# Design review: a minibinder against a helix-turn-helix protein

The target is a helix-turn-helix domain-containing protein from Betaproteobacteria.

Target sequence: MQALPSDARDVLLQLGQRLRAHRQLHQWTLDEMAERLLCSPATCRALESGKPGTSVGVLAHALWLLGQLDSFASLAPLTSDFAAALTTGRRVRRRAASSQPGVISEHERDF

Starting binder sequence: GRTYTIEIAVKENEGTGDKKLLAQIEFEGSSPLDQFHVLIRFDKNNNPISIKDLQAPKDLSESEKEIIKKEVIEIFRAQQ

Backbone model:
């Protein structure tokens, strides 16, 4: 059993409901959504039900698919003072090679 | 003509080494609901073994789809 404060559980429930609404706007069935998420329909249903055991990776993938990833990227923002402290330290760049979950690659082609 | 962006997500089956790729293609000036989505399966050696169009804009021709699918495969292989 996943132990979770009730406020956090309510947030996950509401998020799941919004994800379901986005799927419905796209007119996708659960199977069609799961196909795009590269997961099972049961996993997709758990995500939309706000189940706390759903992986963060599945959530991130769903948000990417729905064009909502920017809102996730904005979680836990750094203050300007905190960001300045990080900048004066050693800069660390991490590159995920073959395991990159979502790589943005822009190709512009006139037809 | 129009411009588009290609974004991919890849999942590997650890047991077989097969991979599934979802490509999401968004066309500039078009509704975000009117994208081209393609599911491609690769074997453990990164050879495509199936390609499935999940959705496409009505005005996207089969030749345009084939061009884009080839680009998707090239992007995937370049990342391997």
């Amino acid at each position: 059993m996943q132990a979770l404060p009730s406020d956090a559980r309510d947030v996950l429930l509401q998020l799941g409901q919004r994800l379901r609404a986005h799927r419905q706007l796209h007119q996708w069935t659960l199977d069609e959504m799961a196909e795009r998420l590269l997961c099972s329909p049961a996993t997709c249903r758990a995500l939309e039900s706000g189940k706390p055991g759903t992986s963060v990776g599945v959530l991130a993938h769903a948000l990417w698919l729905l064009g909502q990833l920017d809102s996730f990227a904005s979680l836990a923002p750094l203050t300007s003072d905190f960001a300045a402290a990080l900048t004066t330290g050693r800069r660390v760049r991490r590159r995920a090679a073959s395991s990159q979950p979502g790589v943005i690659s822009e190709h512009e082609r006139d037809f | 003509g129009r411009t588009y962006t290609i974004e991919i997500a890849v999942k590997e089956n650890e047991g077989t080494g097969d991979k599934k790729l979802l490509a999401q293609i968004e066309f500039e000036g078009s509704s975000p609901l009117d994208q081209f989505h393609v599911l491609i399966r690769f074997d453990k050696n990164n050879n495509p073994i199936s390609i499935k169009d999940l959705q496409a804009p009505k005005d996207l021709s089969e030749s345009e789809k084939e061009i884009i699918k080839k680009e998707v495969i090239e992007i995937f292989r370049a990342q391997q």

All structures and changes in binding described here are computed predictions, not measurements.

## The binder loop beside target H26 and L66

The I8Y/P32I candidate is predicted to engage the target more strongly than the starting design does. Binder P32 only grazes target H26, whereas I32 rests against target L66. On the binder's first strand, Y8 has the same marginal contact with target W64 that I8 had. The new pairing of two aliphatic side chains is a plausible source of the gain, although neither substitution is tested alone. Both are carried forward, and this candidate becomes the parent, the best design so far and the basis for comparison.

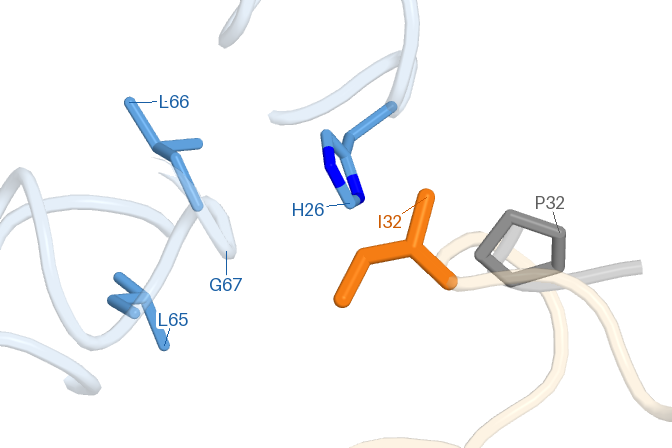
P32I near target H26, L65, L66 and G67, with the old side chain in gray, the new one in orange and target residues in blue. The close-ups each come from a single predicted structure, whose polar contacts are dashed; only those that persist from model to model count as bonds in the text.

## The binder's helix, strands and loops

Set against the parent, Q79N is modelled as an about equivalent binder. In the binder's helix, Q79 has no settled partner at this stage, and the shorter asparagine only brushes target I104. The binder shifts on the target without evident benefit, and the parent stays.

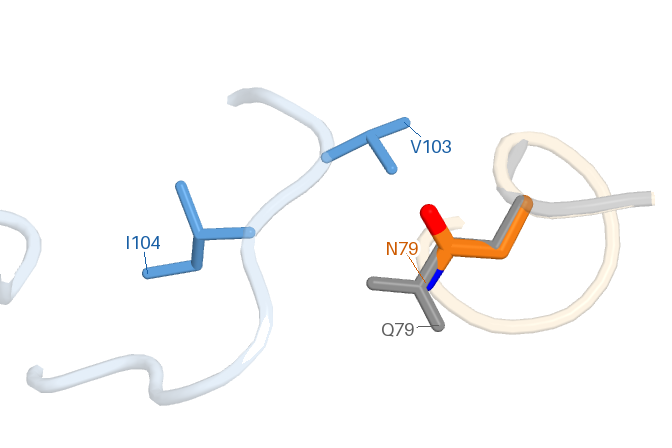
Q79N near target V103 and I104, with the old binder overlaid on the new pose.

All told, R2F/K11V/Q55M is predicted to bind far more weakly. Binder V11 still touches target L38 but cannot make the hydrogen bond that lysine donates to its backbone. On the fourth strand, binder Q55 hydrogen-bonds to target W28 and R36, while M55 merely lies against W28.

There are gains at the binder's N terminus. F2, replacing an unengaged arginine, forms a backbone-to-backbone hydrogen bond with target R109 and contacts target F111, and binder T3, Y4 and T5 meet target E108, F111 and E106, respectively. The lost polar bonds probably outweigh these additions along the target's C-terminal tail, though the cost cannot be assigned to one substitution. None is kept.

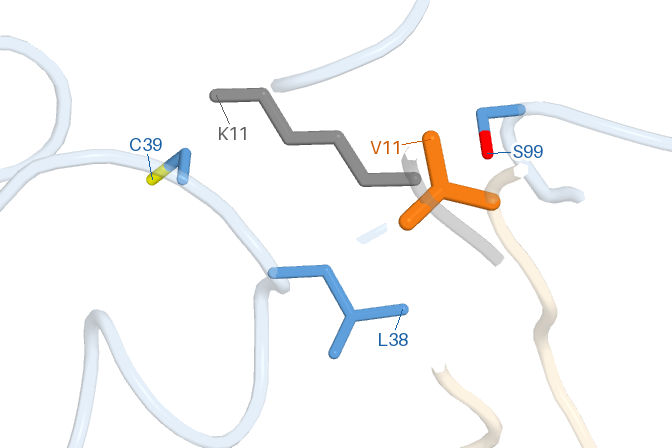
K11V with target L38, C39 and S99.

For E14L, the model expects binding to hold roughly level. Neither glutamate nor leucine at this binder loop position makes a lasting contact with the target, so the added hydrophobic surface appears to have nothing to bury against. The pose moves, and the substitution is not adopted.

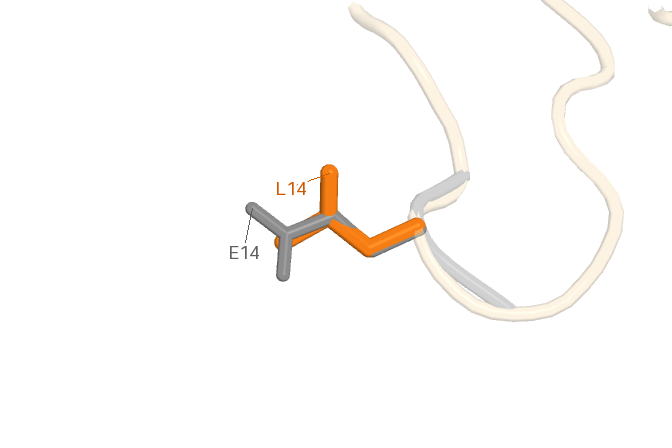
E14L with the old binder overlaid on the new pose and no target residue near enough to draw.

With E64W, the binder is expected to bind about as strongly as before. The glutamate in the binder's helix has no stable partner here, whereas the tryptophan meets target F111, as does binder R2. Aromatic rings often pair well, but F111 is the target's terminal residue and may be too mobile to reward the contact. The parent is unchanged.

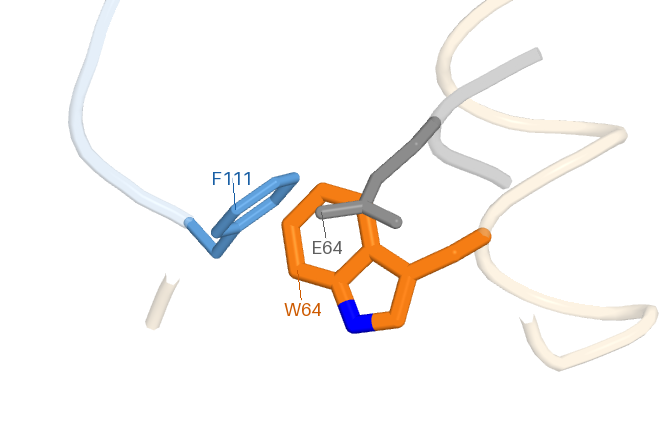
Binder substitution E64W beside target F111.

## Target L38 and the L25–H26 patch

The K11R/E26K/L33F candidate engages the target more strongly than the parent in the prediction. Binder R11 preserves both the contact with target L38 and the hydrogen bond to its backbone, consistent with arginine being another long donor. Binder F33 covers target L25 and H26 as leucine did, and binder position 26 stays out of steady contact as either residue. Elsewhere, binder E7 gains contact with target I104, and binder Q24 forms a hydrogen bond to the backbone of target L65. All three substitutions enter the new parent.

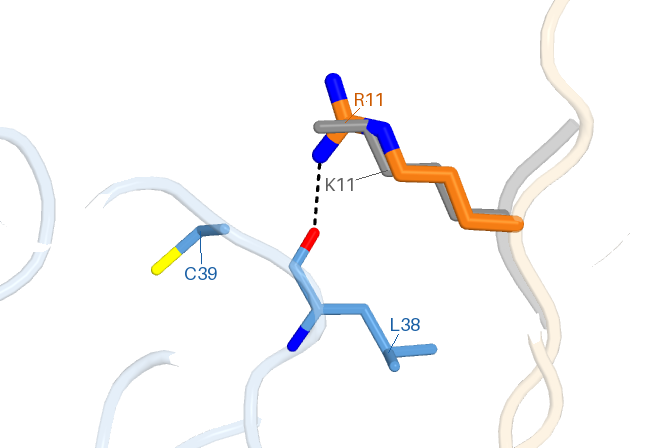
K11R with target L38 and C39.

The reversion F33L, set against this parent, is a roughly equivalent binder by prediction. Binder L33 occupies the same patch on target L25 and H26, while the bond from binder Q24 to target L65 disappears. Neither the aromatic ring nor that bond therefore seems essential to the preceding gain, which points toward K11R, E26K or both. The parent retains F33.

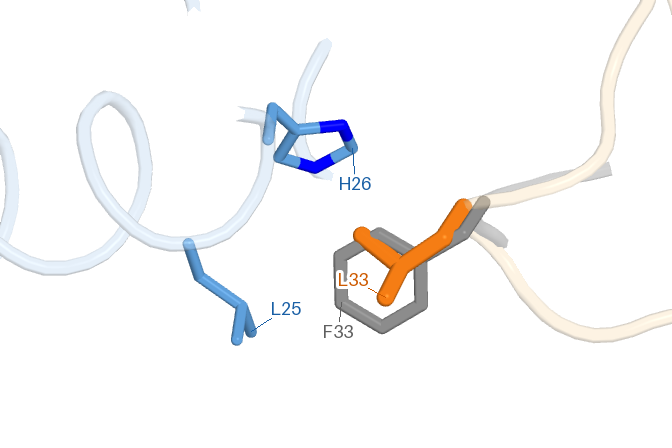
F33L against target L25 and H26.

## Binder positions behind and beside the contact surface

Overall, V10M/D59N is computed to bind much as the parent does. Binder position 10 skims target L38 as either valine or methionine, and loop position 59 finds no regular partner with or without its negative charge. The interface is little altered, and neither substitution is kept.

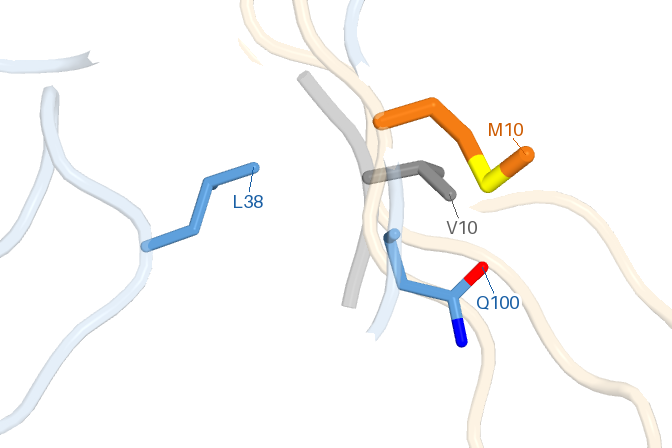
V10M with target L38 and Q100.

For F36M, the model expects binding to rise. Neither phenylalanine nor methionine at this position on the binder's third strand holds a contact with the target, so the contacts do not explain the gain. A flexible methionine might let the binder's interior settle differently next to its own H37, which meets target W28 and R36, but that is conjecture. F36M joins the parent.

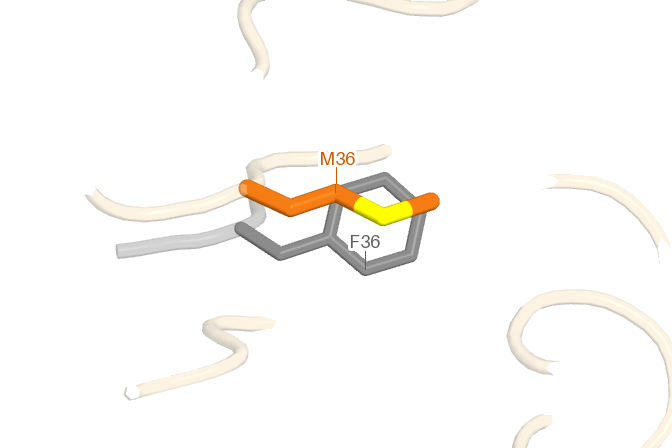
F36M, with no target residue close enough to be shown.

If the binder carries N13D/S30A/V72A, it is predicted to bind about as strongly. None of these positions engages the target consistently, before or after. The pose changes, separating binder Y4 from target R109, binder T5 from target E106 and binder L22 from target L38. Those contacts appear dispensable in this setting, and the parent stands.

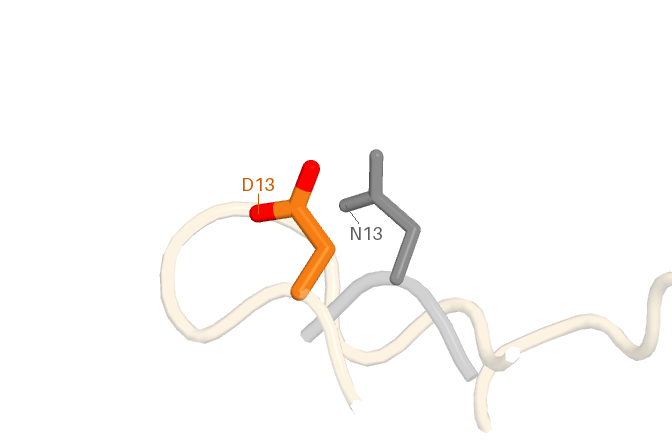
N13D, with no target residue within drawing range.

## The target helix at H61 and W64

The A9L candidate is modelled as engaging the target far less strongly than the parent. Binder A9, on the first strand, sits against target W64, and leucine touches both W64 and target H61. Touching more of the target evidently need not mean fitting it better. The likely explanation is that a methyl group lets the strand lie close to this helix, while a bulky branched side chain crowds it. Because the substitution is made alone, the loss can be assigned to it, and A9 stays.

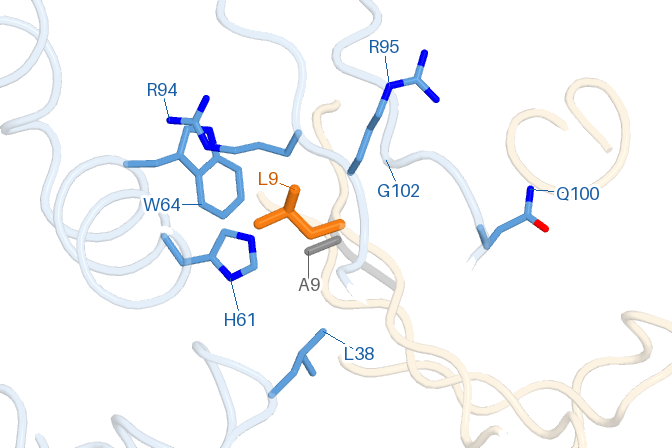
A9L among target residues including L38, H61 and W64.

## The target's tail and the edges of its helical surface

Compared with the parent, E14L/D18E/Q79N is predicted to be an about equivalent binder. Binder positions 14 and 18 remain unengaged. In the current parent, binder Q79 lies against target V103 and hydrogen-bonds to target S105, whereas asparagine, one methylene shorter, manages only a glancing contact with target I104. Binder L39 also picks up a contact with target E35. The exchange brings no clear advantage and is not carried forward.

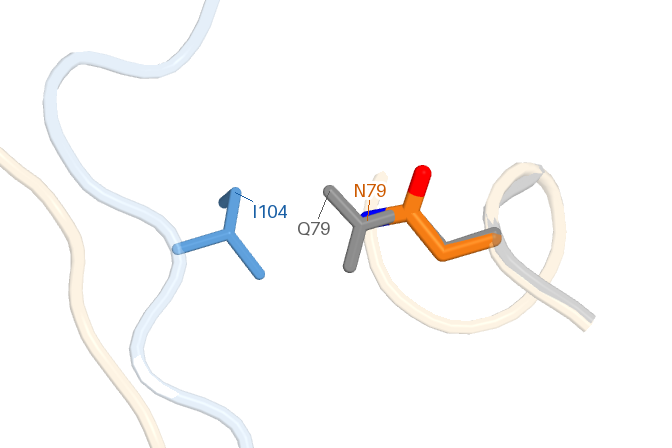
Q79N beside target I104, with the old binder superimposed on the new pose.

Taken together, T3Y/F33T/L54K makes predicted binding far weaker. Binder Y3 keeps threonine's contact with target E108 and adds a hydrogen bond to it. Binder T33 still reaches target H26 but gives up target L25. On the fourth strand, binder L54 leans on target R36, and K54 trades that for a salt bridge with target E35.

Binder K52 loses its own bridge to E35, so the new charge pair only replaces an existing one. Binder L22 also parts from target L38, and binder Q24 loses its bond to the backbone of target L65. Reduced nonpolar contact at binder positions 33 and 54 is a reasonable explanation, though their shares cannot be separated. The candidate is set aside.

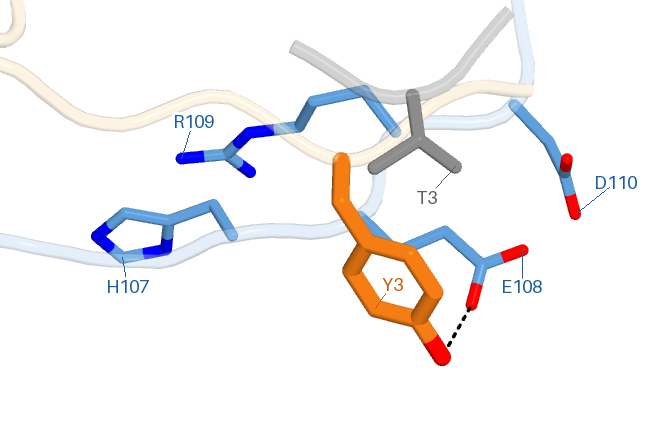
T3Y with target H107, E108, R109 and D110.

For D18E/Q79N, binding is expected to stay about level. Binder position 18 again has no partner, and N79 relinquishes glutamine's contacts with target V103 and S105. As the binder repositions, its Y4 and T5 leave target R109 and E106, and its E71 loses a hydrogen bond to target H107. That so much can change at little cost suggests these tail contacts contribute only modestly. The parent is retained.

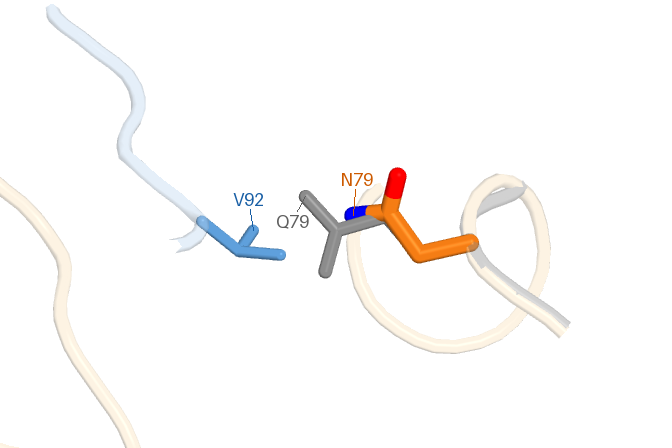
Q79N with target V92, the old binder laid over the new pose.

Given I6N/R11W/L60Y, the binder is predicted to bind much less strongly. Binder position 6 remains at the fringe of the tail, its faint contacts moving from target S105, E106 and H107 to I104 and S105. Binder W11 lacks arginine's hydrogen bond to the backbone of target L38 and scarcely reaches that residue, while binder Y60 loses leucine's contact with target F111. The pose also shifts, detaching binder Y4, T5 and L22 from target R109, E106 and L38, respectively.

As in the candidate containing K11V, a large drop accompanies the loss of the bond to target L38. This suggests that binder position 11 needs a long, flexible donor, although neither candidate isolates it. None of these substitutions is adopted.

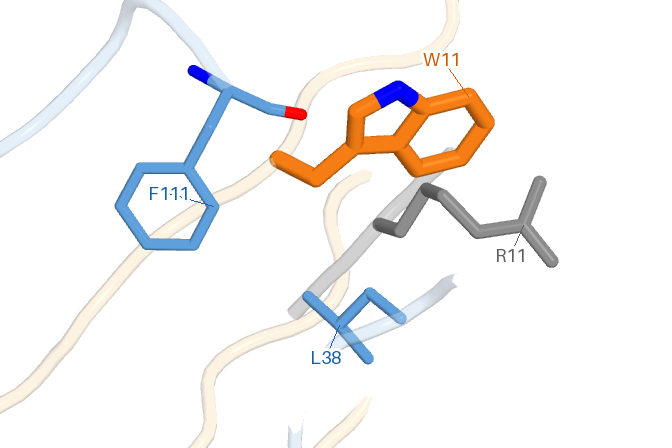
R11W with target L38 and F111.

The T3Y/F33E candidate is computed to engage the target far less strongly than the parent. Binder E33 hydrogen-bonds to target H26 in place of phenylalanine's packing against L25 and H26. This time binder Y3 fails to hold the contact that threonine makes with target E108. Binder I32 gains target W28, but binder Y4 leaves target R109, and binder E71 loses its hydrogen bond to target H107 and its salt bridge with R109.

Leucine and phenylalanine serve about equally at binder position 33, while threonine and glutamate both appear in much poorer candidates, as would be expected if target L25 needs a nonpolar partner. Both of those candidates also contain T3Y, however, so the tyrosine could be responsible too. The parent keeps T3 and F33.

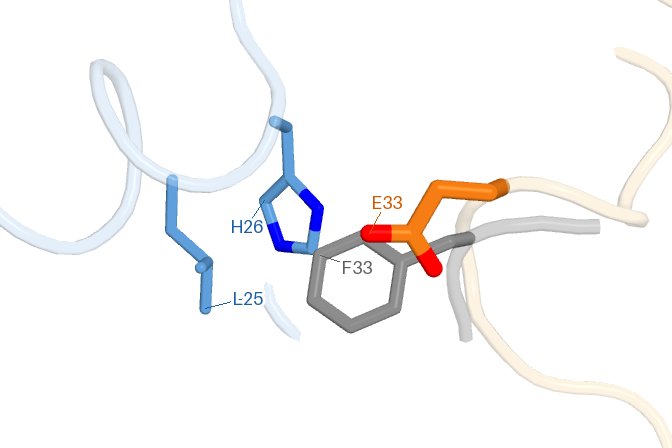
F33E at target L25 and H26, with the old binder overlaid on the new pose.

## The target segment from I104 to H107

Set against the parent, D18E/S30A/I75L is modelled as a comparable binder. Binder positions 18 and 30 have no persistent target contact in either form. In the binder's helix, I75 rests against target H107, and L75 lets go without finding another partner. The contact seems to matter little, and the substitutions are not kept.

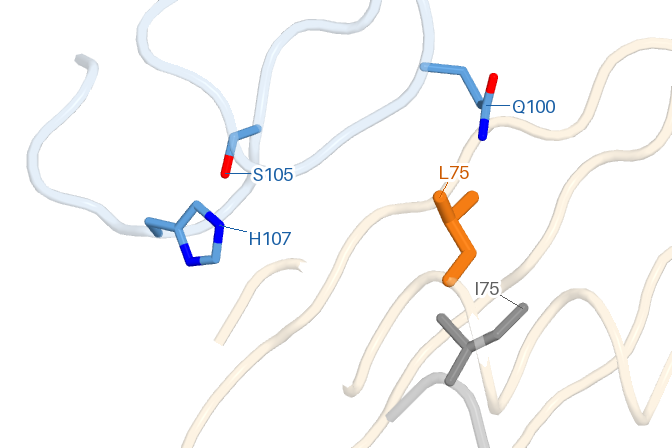
I75L with target Q100, S105 and H107.

On balance, I75L alone is predicted to bind little differently. Here the leucine settles against target I104 instead of H107, and binder E71 loses its hydrogen bond to H107. Similar outcomes with different partners fit the idea that this target loop adapts to the binder and offers no precisely shaped pocket here. I75 remains in the parent.

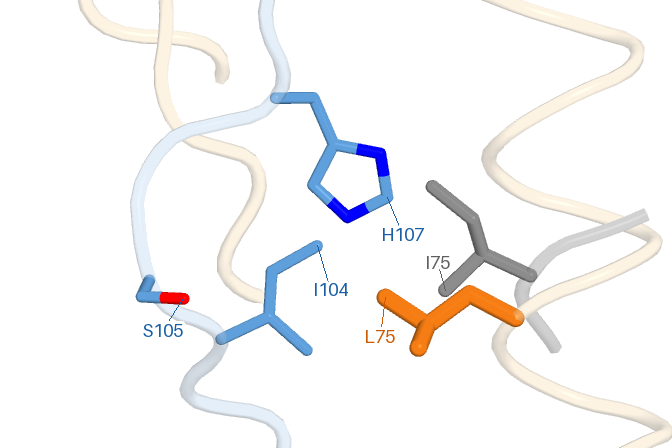
I75L with target I104, S105 and H107.

For I6E, the model expects binding to remain about the same. Binder I6 lightly touches target S105, E106 and H107, while E6 lies against S105 and makes a backbone-to-backbone hydrogen bond with it. That bond does not use glutamate's charge, and any benefit may be offset by the cost of ordering the target loop. The substitution is not carried forward.

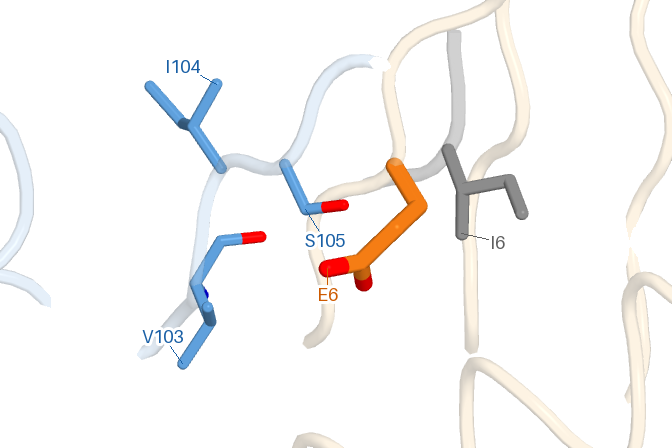
I6E with target V103, I104 and S105.

## The whole interface

The best design overall is the parent established by F36M, which differs from the start by I8Y/K11R/E26K/P32I/L33F/F36M. It is predicted to bind far more strongly than the starting design, and its interface is modelled with confidence.

Final binder sequence: GRTYTIEYAVRENEGTGDKKLLAQIKFEGSSIFDQMHVLIRFDKNNNPISIKDLQAPKDLSESEKEIIKKEVIEIFRAQQ

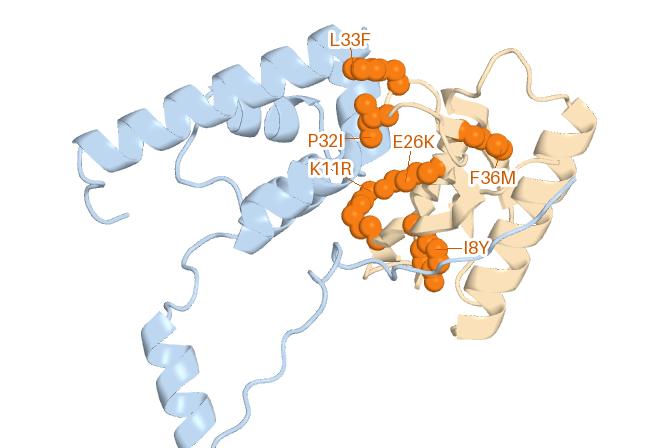
The final complex, with the target in pale blue, the binder in pale orange and side chains that differ from the start as orange spheres.

The predictions favor a binder whose strands fit closely against the target's helical surface. Around target W64, that means a small alanine at binder position 9, with binder E7 supplying a hydrogen bond and L22 and Q24 packing alongside. At target L38, they favor lysine or arginine at binder position 11, able to reach the backbone and donate a hydrogen bond. At target W28, E35 and R36, the favored designs keep binder H37 and Q55 for hydrogen bonds, K52 for the salt bridge and L54 for nonpolar contact.

In the binder loop, the preference appears to be hydrophobic, with isoleucine at position 32 against target L66 and leucine or phenylalanine at position 33 against target L25 and H26. Methionine is favored over phenylalanine at binder position 36, so positions outside direct contact also deserve attention.

The clearest thing to avoid is added bulk at binder position 9. With less certainty, because the evidence comes from combined substitutions, the predictions also disfavor removing the hydrogen bonds at binder positions 11 and 55, placing polar or charged residues at 33 and 54, and introducing tyrosine at 3. Contacts along the target's tail, from V103 to F111, often come and go with little predicted effect, and they appear to be a poor trade for those on the helical surface and at target L38.